# Tuning a nanobody against a RidA family protein

The target is a RidA family protein from Nocardiaceae: MNIDRRITLPQVRAADRMCGTTPGLRVGPFVYVSGVVGTLDDGSLVAEDAGTQARQALANAIAVVNQLGGSAADVVRTRVYLASMDDVAAVASAHQAVFGDHLPSCGAFVQVAGLYRGARVEIECDAVVIA

The starting binder is a nanobody: QVKLEESGGGLVQAGGSLRLSCAASGSLSSFFYVGWFRQAPGKEREFVADIFIETNGTYYADSVKGRFTIYRDNYKNTVYLQMNSLKPEDTAVYYCNAVGLLPPRHYWGQGTQVTVSS

Predicted starting complex, target first:
């Protein structure tokens, strides 16, 4: 692996500078996307319900994949963090709408004790872009 | 410049049907999602339904599942919302919404009024 082929997106989010993370990076064919919540451009959550938050978080995550030369079809793994398992059906439905039966990813849906800004869902993903 | 133009709103009796249209000024492939939100007087804007463009997957709010159907026509760059079994609670201004690719920014139409009388 050639380290000089590493592409790292700018730390445009305040949290990235605080934590030493990037929105995403690519090494060769491998794309890694940091956890995102369902925020709008102004940083506010798109809605109170978890399903709508999940659809926005997926768009935010896949936008990072797109910036790094991939698409939803290149996503191989999602990790879905839930504030409550009561939300799992709504979040899974949003996830299904993106990936479906044709482009399934590996995934995990895990409840955590809390999420940043009181979000109900946070999603990170990995992609593999094969030229 | 992204422009979204809604049509198809109006007044209908409870139990009736309407079809909303949202015509995009460009290709639908410029978006992650295209769909609909609605806002009743004195209430916050709420999600109704959308299509994830890359996979054609659909997602519905619980309040409209089984009654509303969203679909698209790529040749017309238009997304439709077929609303059946309408209830007075569906009365709202319906806004077309699209989420762009880079960045995933929201674009909004001007809204179309749907009024369901009892």
């Amino acid at each position: 692996m050639n380290i000089d082929r590493r592409i790292t997106l700018p730390q445009v989010r305040a949290a990235d500078r605080m934590c030493g993370t990037t929105p995403g990076l690519r090494v060769g064919p491998f794309v890694y996307v940091s956890g995102v919540v369902g925020t709008l451009d102004d940083g506010s959550l798109v809605a109170e319900d978890a399903g709508t938050q999940a659809r926005q978080a997926l768009a935010n995550a896949i936008a990072v994949v797109n910036q790094l030369g991939g698409s939803a079809a290149d996503v191989v793994r999602t990790r879905v963090y839930l504030a409550s398992m009561d939300d799992v059906a709504a979040v899974a439905s949003a996830h299904q709408a993106v990936f479906g039966d044709h482009l399934p990813s590996c995934g995990a849906f895990v409840q955590v004790a809390g999420l940043y800004r009181g979000a109900r869902v946070e999603i990170e993903c990995d992609a593999v872009v094969i030229a | 410049q992204v422009k979204l133009e809604e049509s198809g709103g109006g007044l209908v009796q409870a139990g009736g049907s309407l079809r909303l249209s949202c015509a995009a000024s460009g290709s639908l492939s410029s978006f992650f999602y295209v769909g609909w939100f609605r806002q009743a007087p004195g209430k916050e804007r709420e999600f109704v339904a959308d299509i994830f463009i890359e996979t054609n997957g659909t997602y519905y709010a619980d309040s409209v599942k089984g009654r509303f159907t969203i679909y698209r026509d790529n040749y017309k760059n238009t997304v439709y919302l077929q609303m059946n079994s309408l209830k007075p609670e569906d009365t709202a201004v319906y806004y077309c919404n699209a989420v762009g690719l880079l960045p995933p920014r929201h674009y909004w139409g001007q809204g179309t009024q749907v009024t369901v009388s009892s």

The site is mostly helical, spanning target Gly51 to Gln67, Ala72 and Ala73, and Ala90 to Val98, with loop residues such as Leu40, Asp41, Ser71 and Leu103 around it. Numbering runs sequentially along each chain, without an antibody scheme. All structures and binding changes here are computed predictions, not measurements.

## 1. What do Y33W and P103G do?

In the binder, CDR1's Tyr33 touches target Arg55 and Ala59 and hydrogen-bonds to the Arg55 backbone, while CDR3's Pro103 has no steady contact. The modelled interaction gets stronger, making this variant the running best. Trp33 loses the bond but adds target Gln56, Gly103 grazes Ala63, and binder Phe32 shifts toward Leu58 and Val98. A broader ring or a more flexible loop could be responsible.

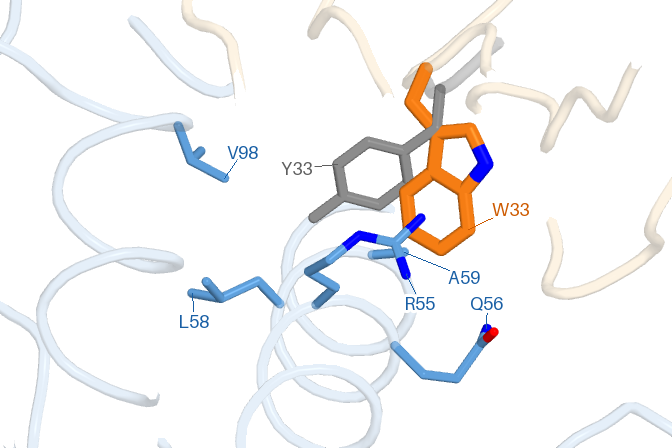
Y33W near target Arg55, Gln56 and Ala59, with the old side chain gray, the new one orange and target residues blue. Here and below, any dashes link polar atoms that lie close in one sampled model; the discussion ignores those that don't recur across predictions.

## 2. How do F32V and E54Y fare?

Binder Phe32 rests against target Leu58, Ala59, Ile62 and Val98; CDR2's Glu54 hydrogen-bonds to Ser71 and the backbone of Ala72 and Ala73. The predicted effect is strongly negative, with no reliable placement. Valine may underfill the hydrophobic patch, or tyrosine may fail to replace the carboxylate's bonds.

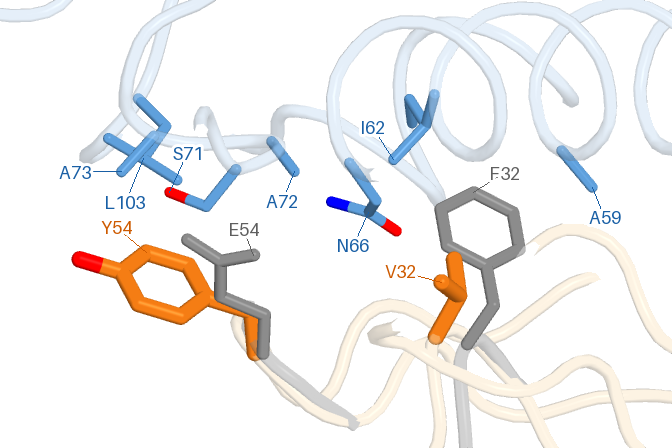
F32V and E54Y with target Ile62, Ser71 and Ala72.

## 3. What follows from Y59L and P104I?

Binder Tyr59, in CDR2, lies against target Gly51, Arg55, Ser93 and Ala94, and Pro104 meets Asp41. The modelled interaction is essentially unchanged, so the running best stays. Leu59 keeps all but Gly51, Ile104 moves to Ala63, and binder residues 101 and 102 lose contacts at Asn66 and Gln67. These aliphatic replacements seem tolerable together.

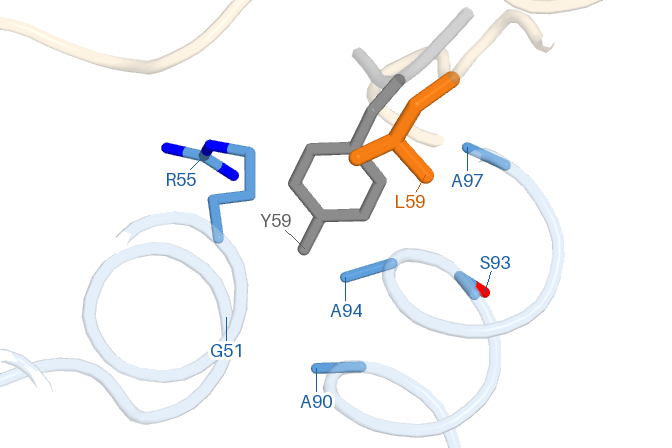
Y59L with target Arg55, Ser93 and Ala94.

## 4. What happens with D50G and H106I?

Binder Asp50, in CDR2, forms a salt bridge with target Arg55; CDR3's His106 touches Leu40 and hydrogen-bonds to Gln56. The modelled interaction gets much weaker. The nanobody sits differently, with Gly50 lacking a steady partner and Ile106 over at target Ala73 and Leu103. Both lost polar links may have helped orient it.

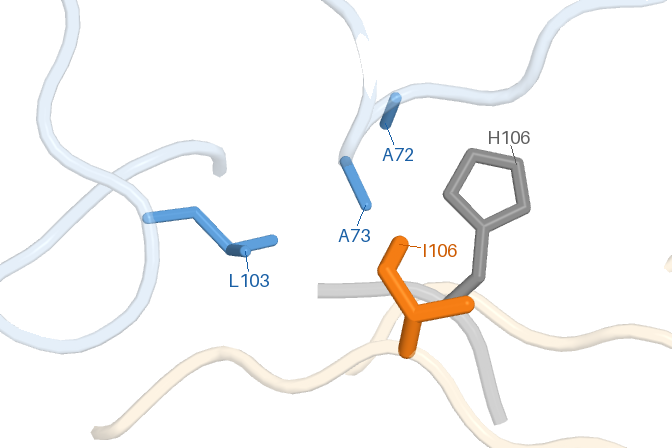
H106I with target Ala73 and Leu103, the two binders superimposed.

## 5. Where do F32W and F52Y lead?

Binder Phe32 covers the patch around target Ile62, and CDR2's Phe52 leans on Ala97 and Val98. The predicted effect is sharply negative, and the complex is uncertain. These nonpolar surfaces may have no room for a larger ring or an added hydroxyl.

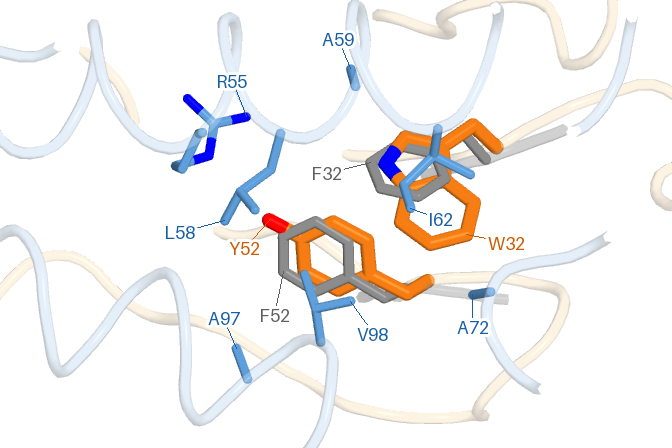
F32W and F52Y with target Ile62, Ala97 and Val98.

## 6. What comes of D50L and T55D?

Binder Asp50 pairs with target Arg55, while CDR2's Thr55 hydrogen-bonds to the backbone of Ala97 and Val98. The modelled interaction weakens greatly, leaving no trustworthy arrangement. Leucine cannot form a salt bridge, and aspartate may put negative charge near backbone carbonyls at the helix end; either could hurt.

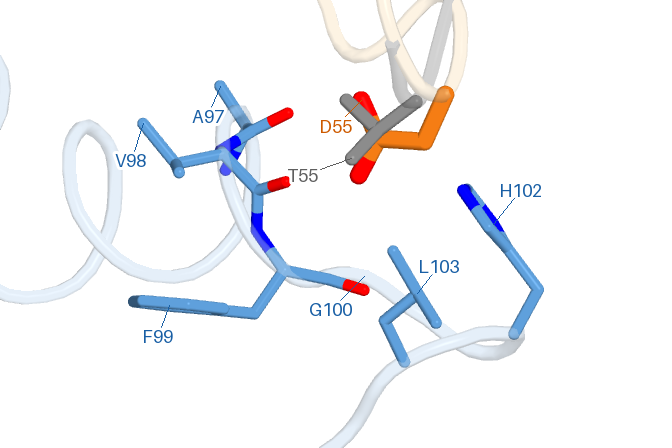
T55D with target Ala97 and Val98, the designs superimposed.

## 7. How about D50E and R105Q?

Binder Asp50 holds the bridge to target Arg55, and CDR3's Arg105 only brushes Asp41. The predicted effect is positive, and both substitutions enter the running best. Glu50 keeps the bridge and adds close contact with Arg55, while Gln105 remains marginal. Binder Pro104 shifts to target Ala59, Asn60 and Ala63, and Thr55 loses its bond to Ala97. Which substitution helps is unresolved.

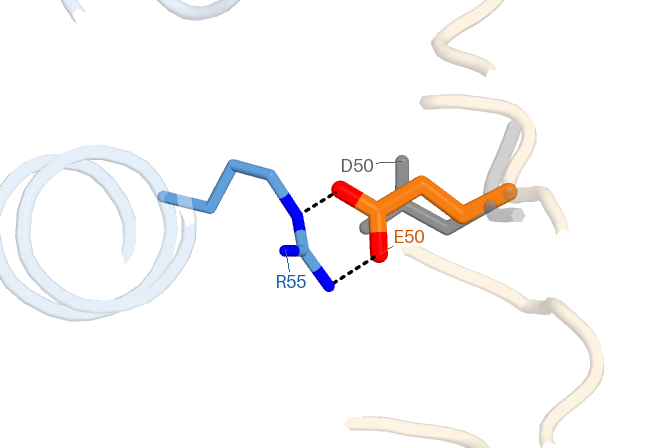
D50E with target Arg55.

## 8. What do F52M and G57R bring?

Binder Phe52 contacts target Ala97 and Val98, and CDR2's Gly57 just skims Ala97. The modelled interaction becomes far weaker, with no dependable binding geometry. Methionine gives up a rigid, flat face, and arginine adds bulk where there may be little space.

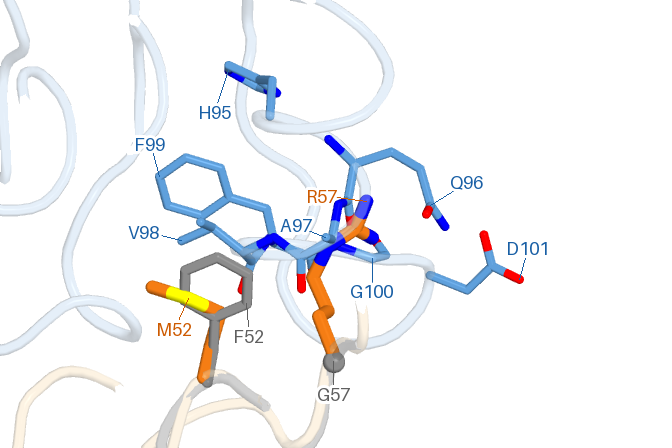
F52M and G57R with target Gln96, Ala97 and Val98, the designs superimposed.

## 9. What is the effect of G57A and L101V?

Binder Gly57 sits near target Ala97, and CDR3's Leu101 touches Asn66. The predicted effect is heavily negative, and the nanobody cannot be placed reliably. Even a methyl group might crowd position 57 or disfavor its backbone shape, though valine's shorter reach could contribute.

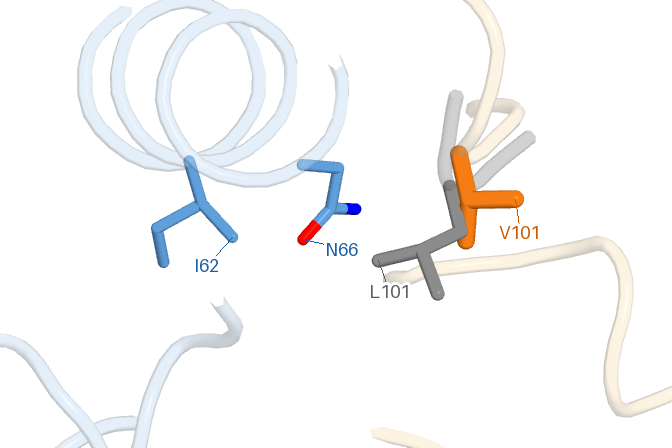
L101V with target Ile62 and Asn66.

## 10. How do N56G and L102F turn out?

Binder Asn56, in CDR2, has no lasting contact; CDR3's Leu102 touches target Asn66 and bonds through its backbone to Gln67. The modelled interaction strengthens, giving a new running best. Phe102 lies against both residues, binder Leu101 gains a backbone hydrogen bond to Asn66, and Pro104 moves to Leu40 and Asp41. The ring may cover the amide side chains better, or Gly56, still without a partner, may ease its loop's turn.

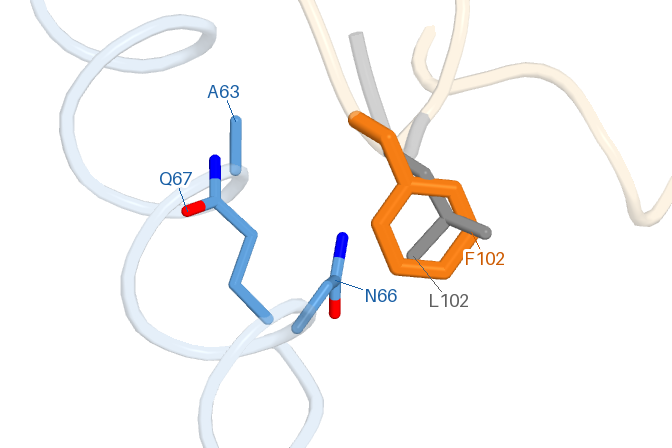
L102F with target Asn66 and Gln67.

## 11. What changes with E54I and G56S?

Binder Glu54 hydrogen-bonds to target Ser71, Ala72 and Ala73, while Gly56 makes no regular contact. The predicted effect is negative. Ile54 touches Ala72 and Leu103 without those bonds, and Ser56 finds no partner. Hydrophobic contact seems a poor exchange here, although losing glycine may also matter.

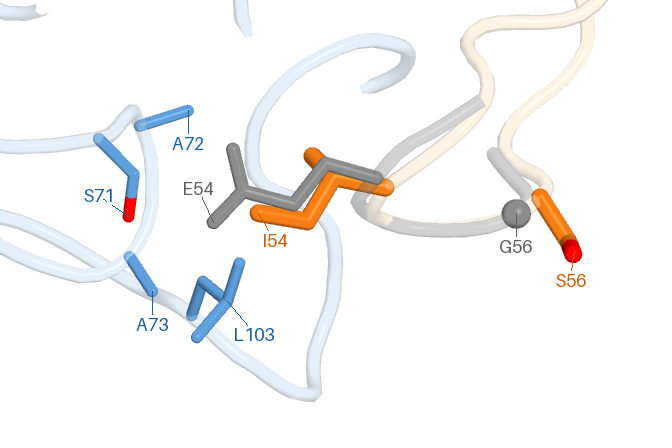
E54I and G56S with target Ser71, Ala72 and Leu103.

## 12. What about E50D and T55S?

Binder Glu50 bridges to target Arg55, and Thr55 bonds to the Val98 backbone while touching Val98 and Leu103. The modelled interaction gets stronger, and this variant becomes the running best. The restored Asp50 keeps the bridge, Ser55 bonds to the backbone of both Ala97 and Val98, and binder Tyr59 gains a bond to Ala90's backbone. The smaller serine may fit the helix end better, and either acid seems workable at 50.

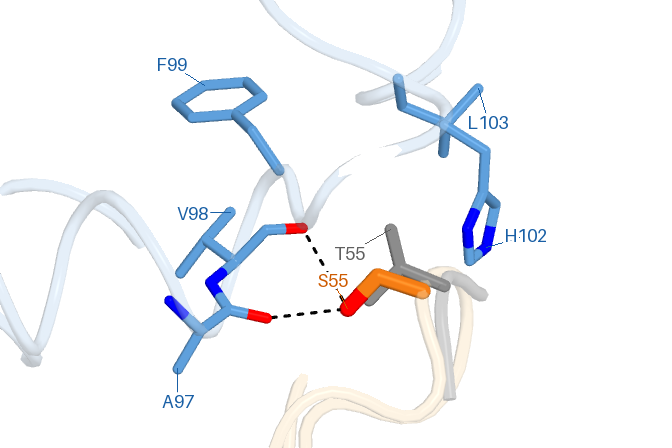
T55S with target Ala97 and Val98.

## 13. What results from F102N and P104T?

Binder Phe102 covers target Asn66 and Gln67; Pro104 meets Leu40 and Asp41. The modelled interaction gets weaker. Asn102 only grazes Ala63, while Thr104 keeps proline's partners and adds a hydrogen bond to Asp41. That bond apparently cannot repay the lost ring contact or loop stiffness.

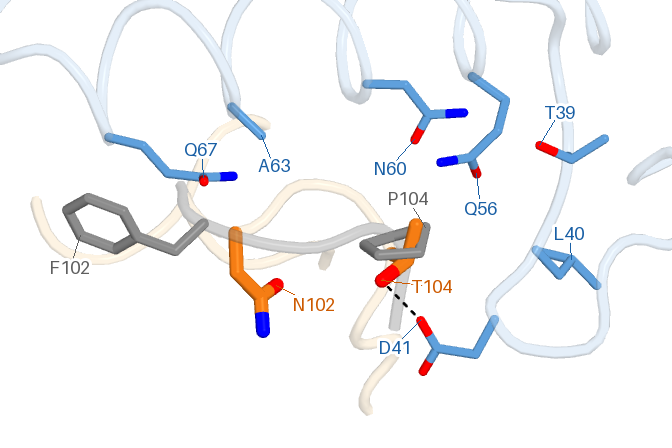
F102N and P104T with target Leu40, Asp41 and Gln67.

## 14. How do F32Y and T58L work out?

Binder Phe32 occupies the hydrophobic patch by target Leu58 and Ile62, and CDR2's Thr58 lightly touches Ala97. The predicted effect is strongly negative, with no credible docking. Burying a hydroxyl may be costly, though Leu58 on the binder could also disturb CDR2.

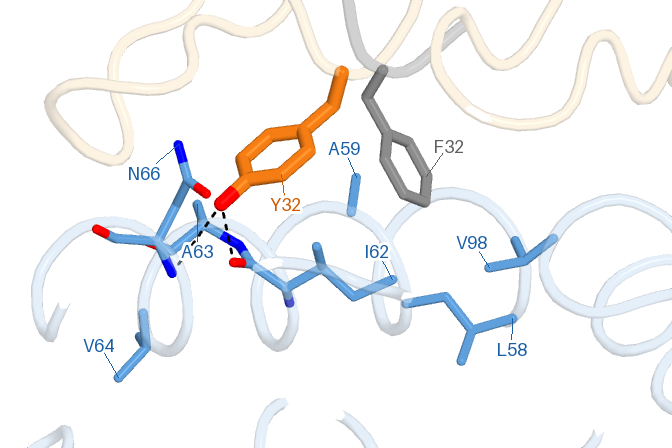
F32Y with target Leu58, Ile62 and Val98.

## 15. What do L101V and P104N do?

Binder Leu101 touches target Asn66 and bonds to it through the backbone, while Pro104 rests on Leu40 and Asp41. The modelled interaction weakens. Val101 retains only the bond, and Asn104 makes faint contacts, so looser CDR3 packing is a plausible cause. Since the complex holds with L101V here, G57A looks the likelier problem in variant 9.

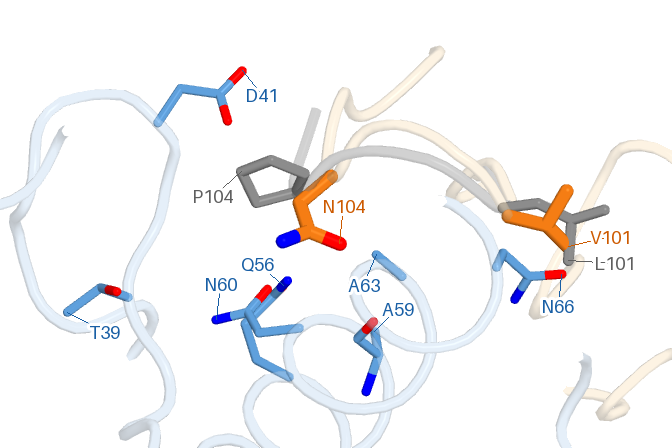
L101V and P104N with target Asp41, Asn60 and Asn66.

## 16. What follows from G57D and H106M?

Binder Gly57 borders target Ala97, and His106 hydrogen-bonds to Gln56. The predicted effect is severely negative, and the placement is unreliable. Aspartate may crowd position 57, while methionine is a poor substitute for histidine's hydrogen bonding.

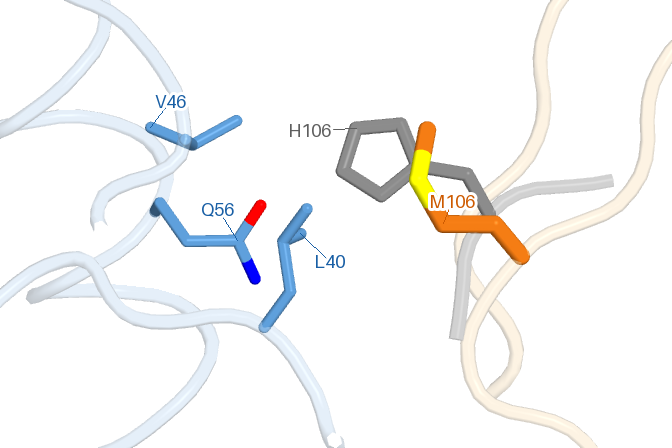
H106M with target Leu40 and Gln56, the designs superimposed.

## 17. Where do G57K and F102S lead?

Binder Gly57 is close to target Ala97, and Phe102 lies across Asn66 and Gln67. The modelled interaction gets much weaker, with no convincing complex. Serine removes the ring, but small, acidic and basic replacements for Gly57 have all accompanied large losses, suggesting a need for glycine itself.

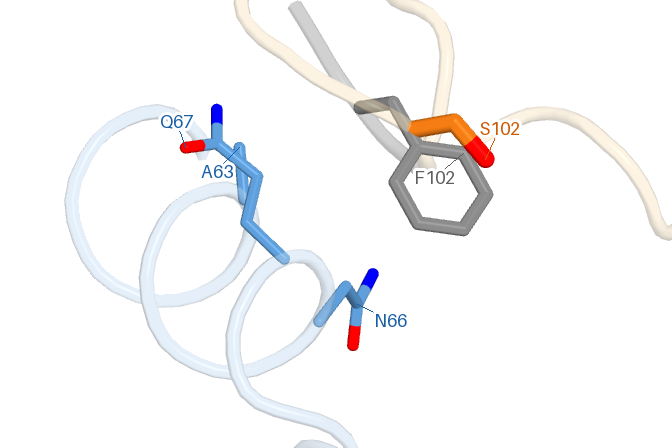
F102S with target Asn66 and Gln67.

## 18. How do S55V and Y59V fare?

Binder Ser55 bonds to the backbone of target Ala97 and Val98; Tyr59 touches Arg55, Ser93 and Ala94 and bonds to Ala90. The predicted effect is about neutral, and the running best stands. Val55 makes only light contacts, Val59 keeps Arg55 and Ser93, and binder Glu54 loses its bonds to Ser71 and Ala72. Binder Trp33 gains contact with Ala97 and Val98 and a bond to the Arg55 backbone, which may compensate.

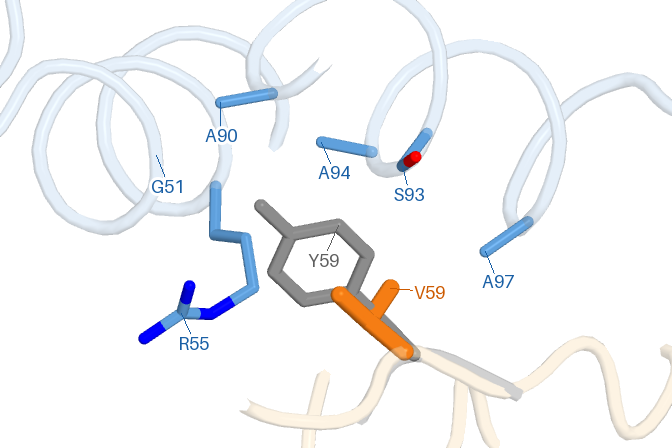
Y59V with target Arg55, Ser93 and Ala94.

## What does this target want from a binder?

The overall best is variant 12, which carries Y33W, T55S, N56G, L102F, P103G and R105Q. Its modelled interaction is far stronger than the starting design's, and its interface is predicted with confidence.

Its sequence is: QVKLEESGGGLVQAGGSLRLSCAASGSLSSFFWVGWFRQAPGKEREFVADIFIESGGTYYADSVKGRFTIYRDNYKNTVYLQMNSLKPEDTAVYYCNAVGLFGPQHYWGQGTQVTVSS

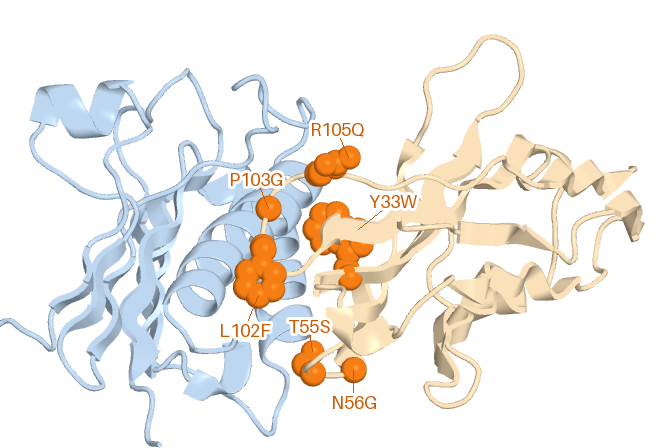
The final complex, with the target pale blue, the binder pale orange and side chains that differ from the start as orange spheres.

Substitutions came in pairs, so each position's role is an inference. The predictions favor phenylalanine at binder positions 32 and 52, against the hydrophobic surface of target Leu58, Ile62, Ala97 and Val98. They favor an acid at binder position 50 for target Arg55, with Trp33 alongside, and hydrogen-bonding partners at the edges: binder Glu54 for the target's Ser71 to Ala73 stretch, and binder His106 for target Gln56.

In CDR3, they favor large nonpolar side chains at 101 and 102, facing target Asn66 and Gln67, and proline or perhaps isoleucine at 104. Binder positions 55 and 59 look more forgiving, accepting a small uncharged residue and a hydrophobic one, respectively.

The predictions argue against replacing binder Gly57, resizing or adding a hydroxyl to the rings at 32 and 52, removing the charge at 50, or putting small polar side chains at 102 and 104.